Engineer: The target is a structural protein from Bacillus, or possibly one domain of it: MVVAIQNHNDYICGPNLIPQRKVEGKWVTIKTNSPNPLNPAEKKYDEFSIKESLGNKKGTYRFKVEVESYDKHGNHVETVGTFYTSEFYIK

The starting design is a 77-residue minibinder: SLDEFERHLLVIVPSPKPSGRPVFLSAALQFDDGEPSLHIVEYDGGRIRRRVIPLPPDVTRAEIERIVDAERRRLVQ

This is the structural model for those sequences.
Amino acid sequence: MVVAIQNHNDYICGPNLIPQRKVEGKWVTIKTNSPNPLNPAEKKYDEFSIKESLGNKKGTYRFKVEVESYDKHGNHVETVGTFYTSEFYIK
Amino acid sequence: SLDEFERHLLVIVPSPKPSGRPVFLSAALQFDDGEPSLHIVEYDGGRIRRRVIPLPPDVTRAEIERIVDAERRRLVQ
């Protein structure tokens, strides 16, 4: 899975993509991740290995997205938003 | 057309509004019975809007990115 991330803000920010699997009707976090801070206008492509990151398990998945902001020195300032991606399926 | 790795593309675009309150957009490429579609979730201050945009089978990464950027610009106007 390829993830494209782009910062269209005029400050340093980026997402923490937290993978979740639906287990018995509940969303379970598969692993903890780290934020991907990006400079203004910066774009990054991450290759998200389904086998390595999701354990090669069939199921219904989503990402919880926590967007973090940083000052001009790279120090964390705050979480500016939290949302969830659309569900996707691994067969 | 997309290669095998691009068939699982997710795009995250955090953007500011003119009011200073940030908005967020996610766009995920999905294939239902081999037919591509772009699943969009828009978040604006606790309001969530979900959209599905059907795509041509020969869609490219550049075309998907252009569609996402158009949706981002609409969202932040």
């Amino acid at each position: 899975m390829v993830v494209a991330i782009q910062n269209h803000n005029d400050y340093i920010c980026g997402p923490n993509l937290i993978p979740q699997r639906k287990v018995e009707g509940k969303w379970v976090t598969i692993k903890t991740n780290s934020p991907n801070p990006l400079n203004p206008a910066e774009k990054k492509y991450d290759e998200f290995s389904i086998k390595e990151s999701l354990g090669n398990k069939k199921g219904t998945y989503r990402f919880k997205v926590e967007v973090e902001s940083y000052d001009k020195h790279g120090n964390h300032v705050e979480t500016v938003g939290t949302f969830y991606t659309s569900e996707f399926y691994i067969k | 057309s997309l290669d095998e790795f691009e068939r699982h593309l997710l795009v995250i675009v955090p953007s500011p509004k003119p009011s200073g309150r940030p908005v967020f957009l996610s766009a995920a490429l999905q294939f239902d019975d081999g037919e591509p579609s772009l699943h969009i979730v828009e978040y604006d201050g606790g309001r969530i809007r979900r959209r599905v945009i059907p795509l041509p089978p020969d869609v490219t990464r550049a075309e998907i990115e252009r569609i996402v950027d158009a949706e981002r610009r609409r969202l932040v106007q």

How do they meet?

Analyst: All the structures and binding outcomes here are computational estimates, and none has been measured. The binder's first strand pairs with the target's N-terminal strand, with backbone hydrogen bonds from binder Leu10 and Ile12 to target Ala4 and Gln6. Its second and third strands cover target Phe83, Thr85 and Ser86, while its helix reaches target Lys43, Tyr45 and His8. Each step is compared with the reference, meaning the best design so far.

Engineer: After Leu10Val and Val41Leu, does the binder attach better?

Analyst: No, it is predicted to attach far less well. In the reference, first-strand Leu10 rests against target Val3 and Thr85, and third-strand Val41 against target Ser86. The mutations shorten one side chain and lengthen the other, which may spoil the fit. The variant cannot be placed reliably on the target, and neither mutation can be blamed alone.

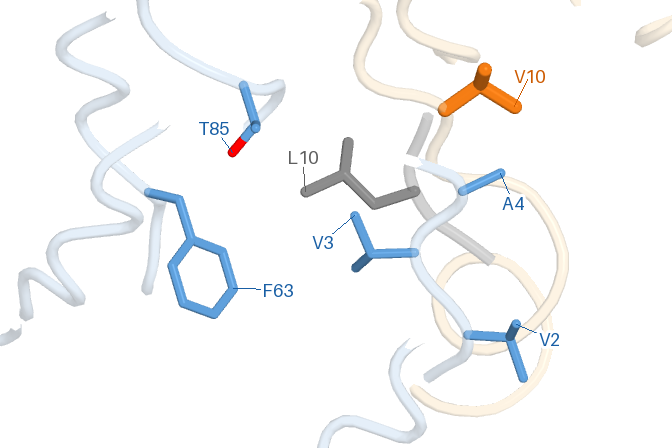
Leu10Val, with the old side chain in gray, the new one in orange, and target residues including Val3, Ala4 and Thr85 in blue. The close-ups each come from a single predicted structure, whose polar contacts are dashed; the text goes by what most predictions agree on, which may be fewer bonds.

Engineer: Would ordering Val11Lys give me a better binder?

Analyst: No, the prediction is a far worse one. Binder Val11 only grazes target Ala4, but it sits in the middle of the pairing strand. Lysine adds a charge and favors strands less than valine does, which could upset the pairing. There is no dependable model of the complex to confirm that.

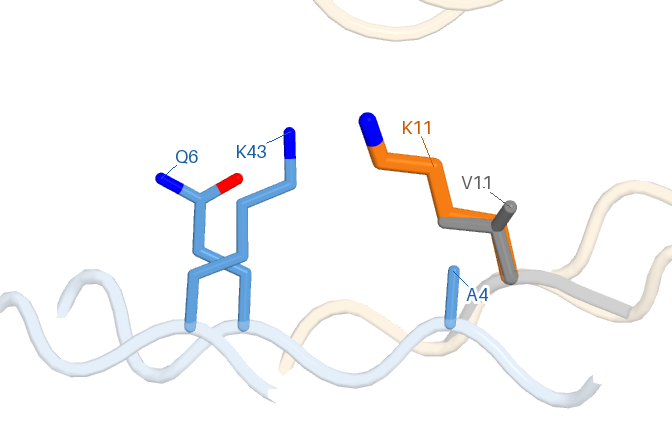
Val11Lys with target Ala4, Gln6 and Lys43.

Engineer: What does Arg61Pro do to the interaction?

Analyst: Nothing notable; the predicted interaction holds. Arg61, in the binder's helix, brushes target Val2 and Tyr45, and proline makes no lasting contact. Apparently there is little to lose here. The starting design remains the reference.

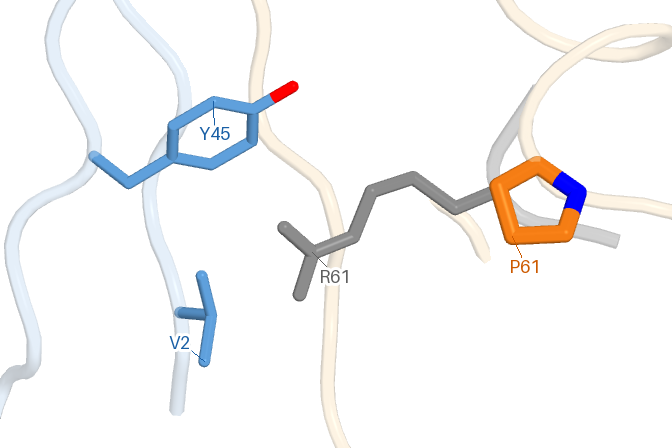
Arg61Pro with target Val2 and Tyr45.

Engineer: Is Val11Ala worth synthesizing for tighter binding?

Analyst: No, it is expected to bind far worse, and no trustworthy bound arrangement emerges. Since alanine is neutral, charge cannot explain both losses at binder position 11. Alanine and lysine each remove a hydrophobic, strand-favoring residue, which may matter more than valine's faint contact with target Ala4 suggests.

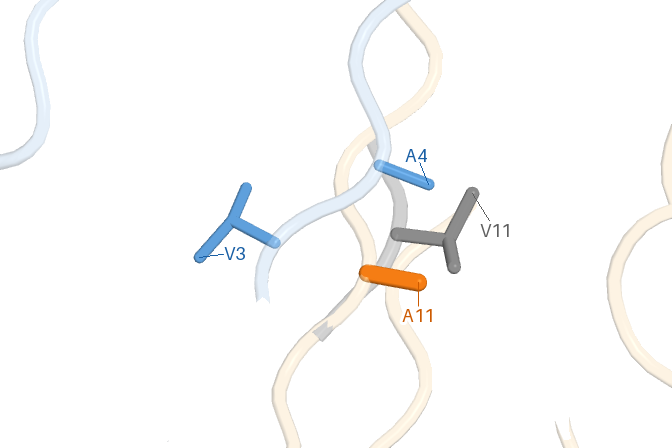
Val11Ala with target Val3 and Ala4.

Engineer: Would a variant with Gln30Met and Arg72Ile outcompete the reference?

Analyst: No, it is predicted to lose. The binder's second-strand Gln30 hydrogen-bonds to the backbone of target Glu87, and its helical Arg72 lies against target His8. Methionine cannot donate that hydrogen bond, and isoleucine lacks arginine's reach. Either could matter, but the variant's placement is too uncertain to tell.

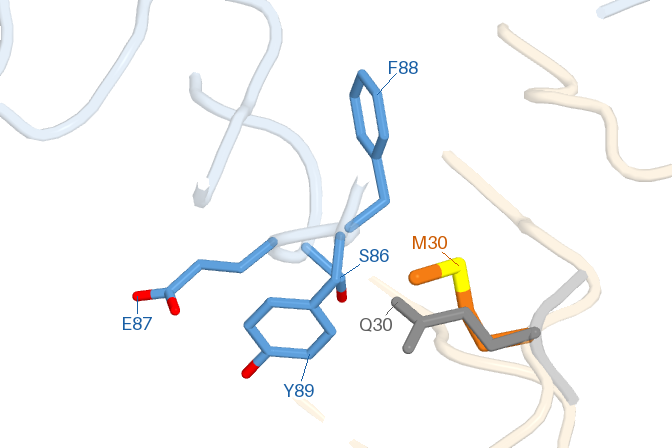
Gln30Met with target Ser86, Glu87, Phe88 and Tyr89.

Engineer: Are Gln30Arg and Val41Leu likely to reinforce the interaction?

Analyst: No, the predictions have it severely undermined, with no credible bound structure. Larger side chains may crowd target Ser86 and Glu87, where the original residues make contact. Val41Leu now appears in two large losses, which makes it suspect, though it has company each time.

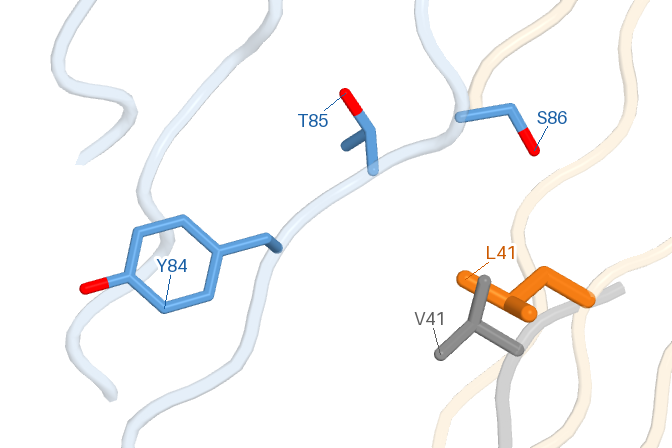
Val41Leu with target Tyr84, Thr85 and Ser86.

Engineer: Does the binder attach better after Ser26Arg?

Analyst: No, modelled attachment is far weaker. Ser26, on the binder's second strand, sits against target Thr85. A long, charged arginine may not fit where serine does, although the variant has no reliable placement in which to check for a clash.

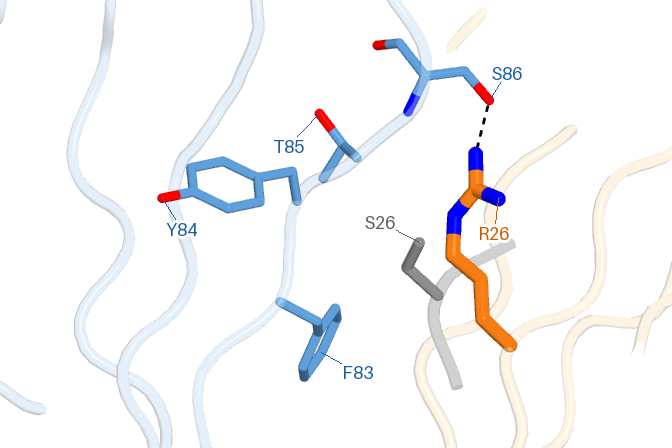
Ser26Arg with target Phe83, Tyr84, Thr85 and Ser86.

Engineer: Would Phe5Arg give me a better binder than I have now?

Analyst: Yes, a better one by prediction, and it becomes the reference. In this binder loop, phenylalanine skims target Met1 and Val2, and arginine skims only Met1. The binder shifts, however: its Lys17 gains a salt bridge to target Asp10, and its Tyr43 a hydrogen bond to the backbone of target Tyr84. Binder Phe24 trades target Val67 and Gly81 for Val65, and binder Ile12 leaves target Pro15. The benefit therefore seems indirect.

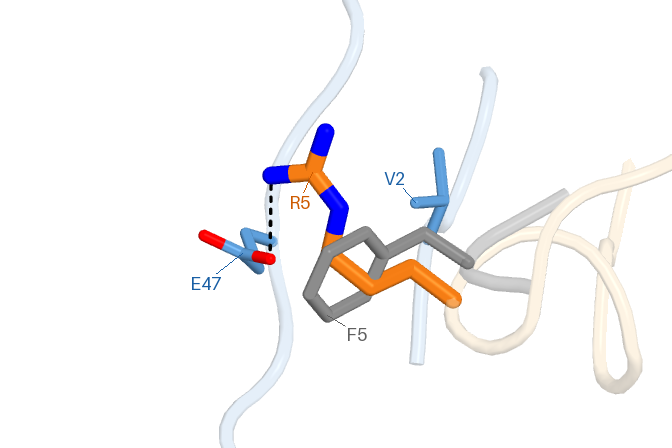
Phe5Arg with target Val2 and Glu47.

Engineer: What do Leu10Gln, Val13Leu and Pro22Glu do together?

Analyst: They loosen the predicted interaction. Binder position 13 goes from packing against target His8 to backbone bonding with target Gln6, His8 and Asn9, and second-strand Glu22 hydrogen-bonds to target Tyr11. But binder position 10 loses its backbone bonds to target Val2 and Ala4 and its contact with target Phe63. The binder also shifts and loses its Lys17 salt bridge. Polar glutamine in a hydrophobic spot plausibly outweighs the gains, though its effect is not isolated.

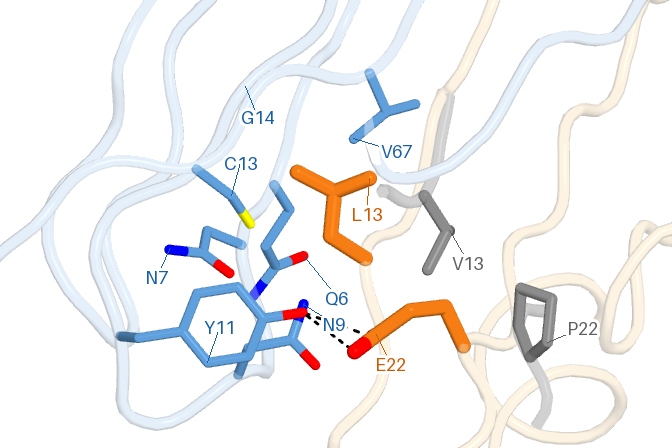
Val13Leu and Pro22Glu with target residues including Gln6, Asn9 and Tyr11.

Engineer: Is a variant with Val41Ser and Asp69Asn worth making?

Analyst: No, it is expected to bind worse. Binder Ser41 replaces valine's packing against target Ser86 with a hydrogen bond, while helix position 69 stays at the fringe near target His8. The new bond may not repay the loss of a strand-favoring valine, but removing the aspartate's charge could also contribute.

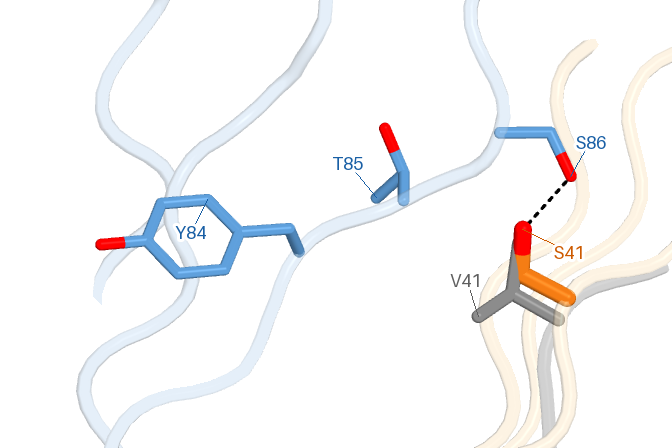
Val41Ser with target Tyr84, Thr85 and Ser86.

Engineer: Would Val11Phe with Pro14Leu outcompete the reference?

Analyst: Yes, by a wide predicted margin, and both are carried forward. Binder Phe11 packs against target Ala4, which valine hardly reaches. Binder Leu14 forms backbone hydrogen bonds with target Gln6 and His8 and nestles against target Cys13, Pro15 and Val67. Proline has no backbone NH to donate, so replacing it plausibly extends the strand pairing. The binder shifts and improves despite losing its Lys17 salt bridge. The credit belongs to the pair.

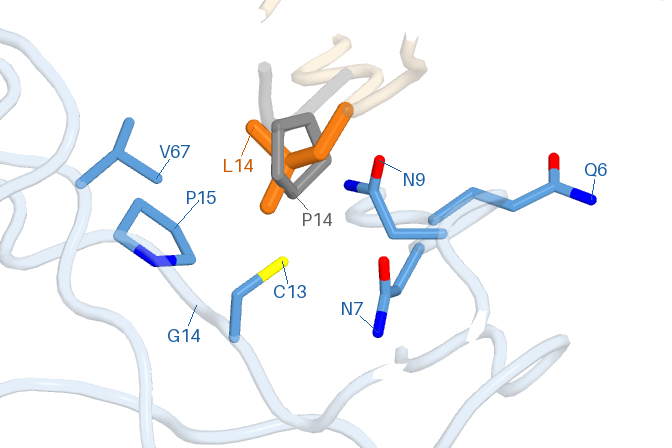
Pro14Leu with target residues including Gln6, Cys13, Pro15 and Val67.

Engineer: Is the interaction likely to be reinforced by His8Met in the binder?

Analyst: No, it is predicted to stay as it is. This loop position keeps its backbone bond to target Val2 and its contact with target Met1, while exchanging target Ile50 for Phe88. That looks like an even trade, and the reference keeps histidine.

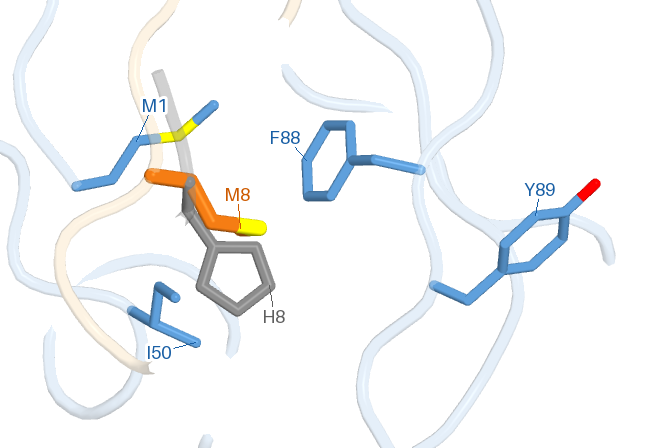
Binder His8Met with target Met1, Ile50, Phe88 and Tyr89.

Engineer: After Gly46Pro, does the binder attach better?

Analyst: Yes, computed attachment improves, so this is the new reference. Neither residue at this loop position keeps contact with the target. Elsewhere, binder Ile12 gains target Phe83, and binder Pro22 loses target Val80. Proline may stiffen the loop usefully, but the contacts do not clearly explain the gain.

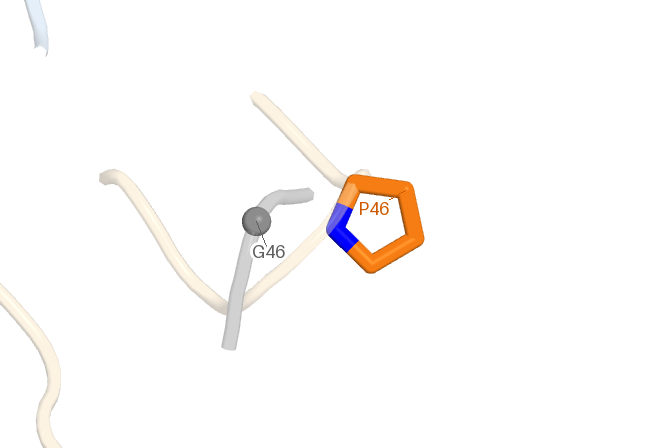
Gly46Pro, with no target residue near enough to be drawn.

Engineer: Would ordering Ser15Thr with Arg72Glu get me a better binder?

Analyst: No, a worse one according to the predictions. The binder's first-strand Thr15 makes fuller contact with target His8 than serine does, and its Glu72 keeps arginine's packing and hydrogen bonding to that histidine. Target Val80 exchanges binder Phe24 for Pro22. The charge reversal may be the cost, but these modest changes leave the cause open.

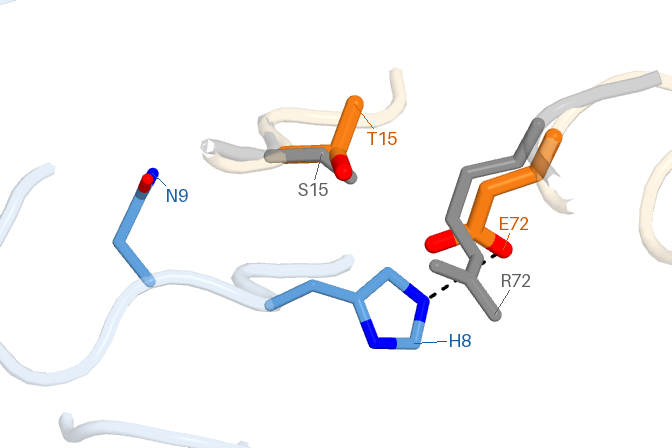
Arg72Glu and Ser15Thr with target His8 and Asn9.

Engineer: What do Ile12Trp, Ser15Thr and Phe24Val do to the interaction?

Analyst: They greatly loosen it in the model. Binder Trp12 keeps the backbone bonds but leaves target Ile5, Pro15 and Leu17 for Val65, Tyr84 and Thr85. On the binder's second strand, Phe24 spans target Val67, Val80, Gly81 and Phe83, whereas valine reaches only Phe83. Binder Thr15 stays peripheral, and the salt bridge from binder Glu65 to target Lys43 disappears. This hydrophobic surface seems to need particular shapes, though the mutations' effects cannot be separated.

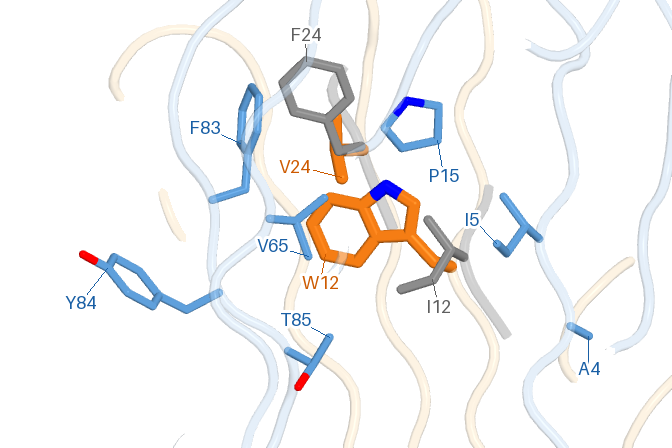
Ile12Trp and Phe24Val with target residues including Ile5, Pro15, Val65 and Phe83.

Engineer: Is Phe24Met alone worth synthesizing?

Analyst: No, its predicted binding is worse. Methionine keeps target Phe83 and finds Val65, but gives up Val67, Val80 and Gly81. Binder Ile12 also loses target Pro15 and Phe83, and new contacts around target Ser86 and Tyr89 do not compensate. A broad, flat ring probably covers this patch better than a flexible chain.

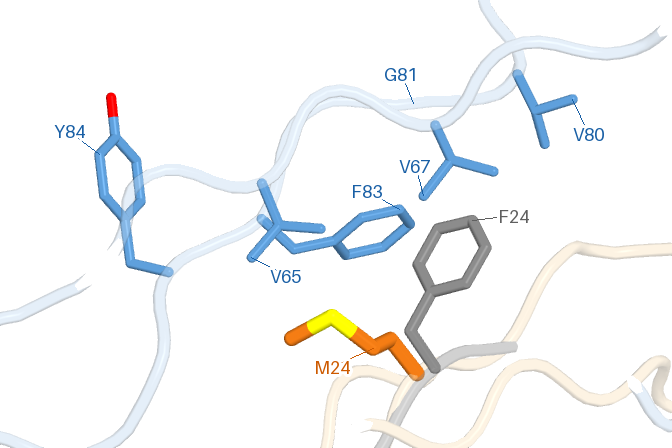
Phe24Met with target residues including Val65, Val67, Val80 and Phe83.

Engineer: Would Ala28Asn, Tyr43His and Arg61Ala together outcompete the reference?

Analyst: Yes, they are predicted to, and all three are kept. The binder's second-strand Asn28 lightly touches target Ser86, Glu87 and Phe88, and its third-strand His43 lies against target Phe83 as tyrosine does. Binder Ala61 gives up contact with target Tyr45, and binder Arg72 loses its hydrogen bond to target His8. Meanwhile, binder Ile12 gains target Val65 and binder Pro22 regains target Val80. Better hydrophobic seating may be the reason, but no single mutation can claim it.

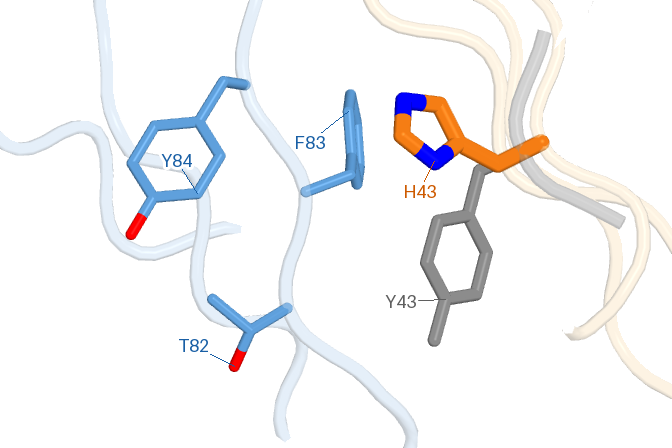
Tyr43His with target Thr82, Phe83 and Tyr84.

Engineer: Is Arg72Tyr likely to reinforce the interaction?

Analyst: No, it is expected to undermine it. Tyrosine still lies against target His8, but binder Pro16 loses that histidine and binder Ile12 loses target Val65. Arginine's flexible reach or positive charge may suit this edge, which would also fit the losses involving isoleucine and glutamate here.

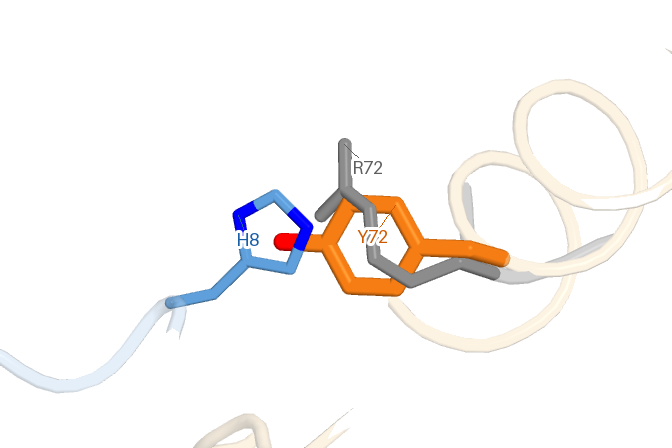
Arg72Tyr with target His8.

Engineer: Which design is best overall?

Analyst: The one carrying Phe5Arg, Val11Phe, Pro14Leu, Ala28Asn, Tyr43His, Gly46Pro and Arg61Ala. It is predicted to bind far better than the start, with a confidently modelled interface. Its sequence is: SLDERERHLLFIVLSPKPSGRPVFLSANLQFDDGEPSLHIVEHDGPRIRRRVIPLPPDVTAAEIERIVDAERRRLVQ

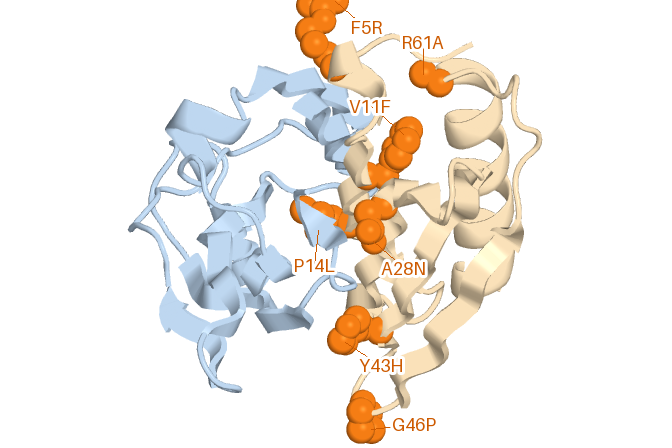
The whole final complex, with the target in pale blue, the binder in pale orange and the side chains that differ from the start as orange spheres.

Engineer: What does this target want from a binder?

Analyst: The predictions favor a binder whose backbone pairs with target Val2, Ala4, Gln6 and His8. The pairing strand does best with hydrophobic side chains: Leu10 against target Val3 and Phe63, Phe11 against target Ala4, Ile12 among target Pro15, Leu17, Val65 and Phe83, and Leu14, with its available backbone NH, beside target Cys13 and Val67.

Next to that strand, they favor an aromatic ring at binder position 24 over target Val67, Val80, Gly81 and Phe83. Compact binder Ser26 and Val41 meet target Thr85 and Ser86, and binder Gln30 donates a hydrogen bond to the backbone of target Glu87. Charged residues suit the rim, where in the final model binder Arg5 pairs with target Glu47, binder Glu65 pairs with target Lys43, and binder Arg72 rests on target His8. Proline at binder position 46 appears to help from outside the interface.

The predictions disfavor lysine or alanine at binder position 11, methionine at 24, arginine at 26 and tyrosine at 72. Replacing binder Leu10, Ile12, Gln30 or Val41 also looks risky, although that evidence comes only from combined mutations. Variants that gain hydrogen bonds while giving up established hydrophobic packing can still lose, so the predictions favor keeping strand pairing and side-chain fit together.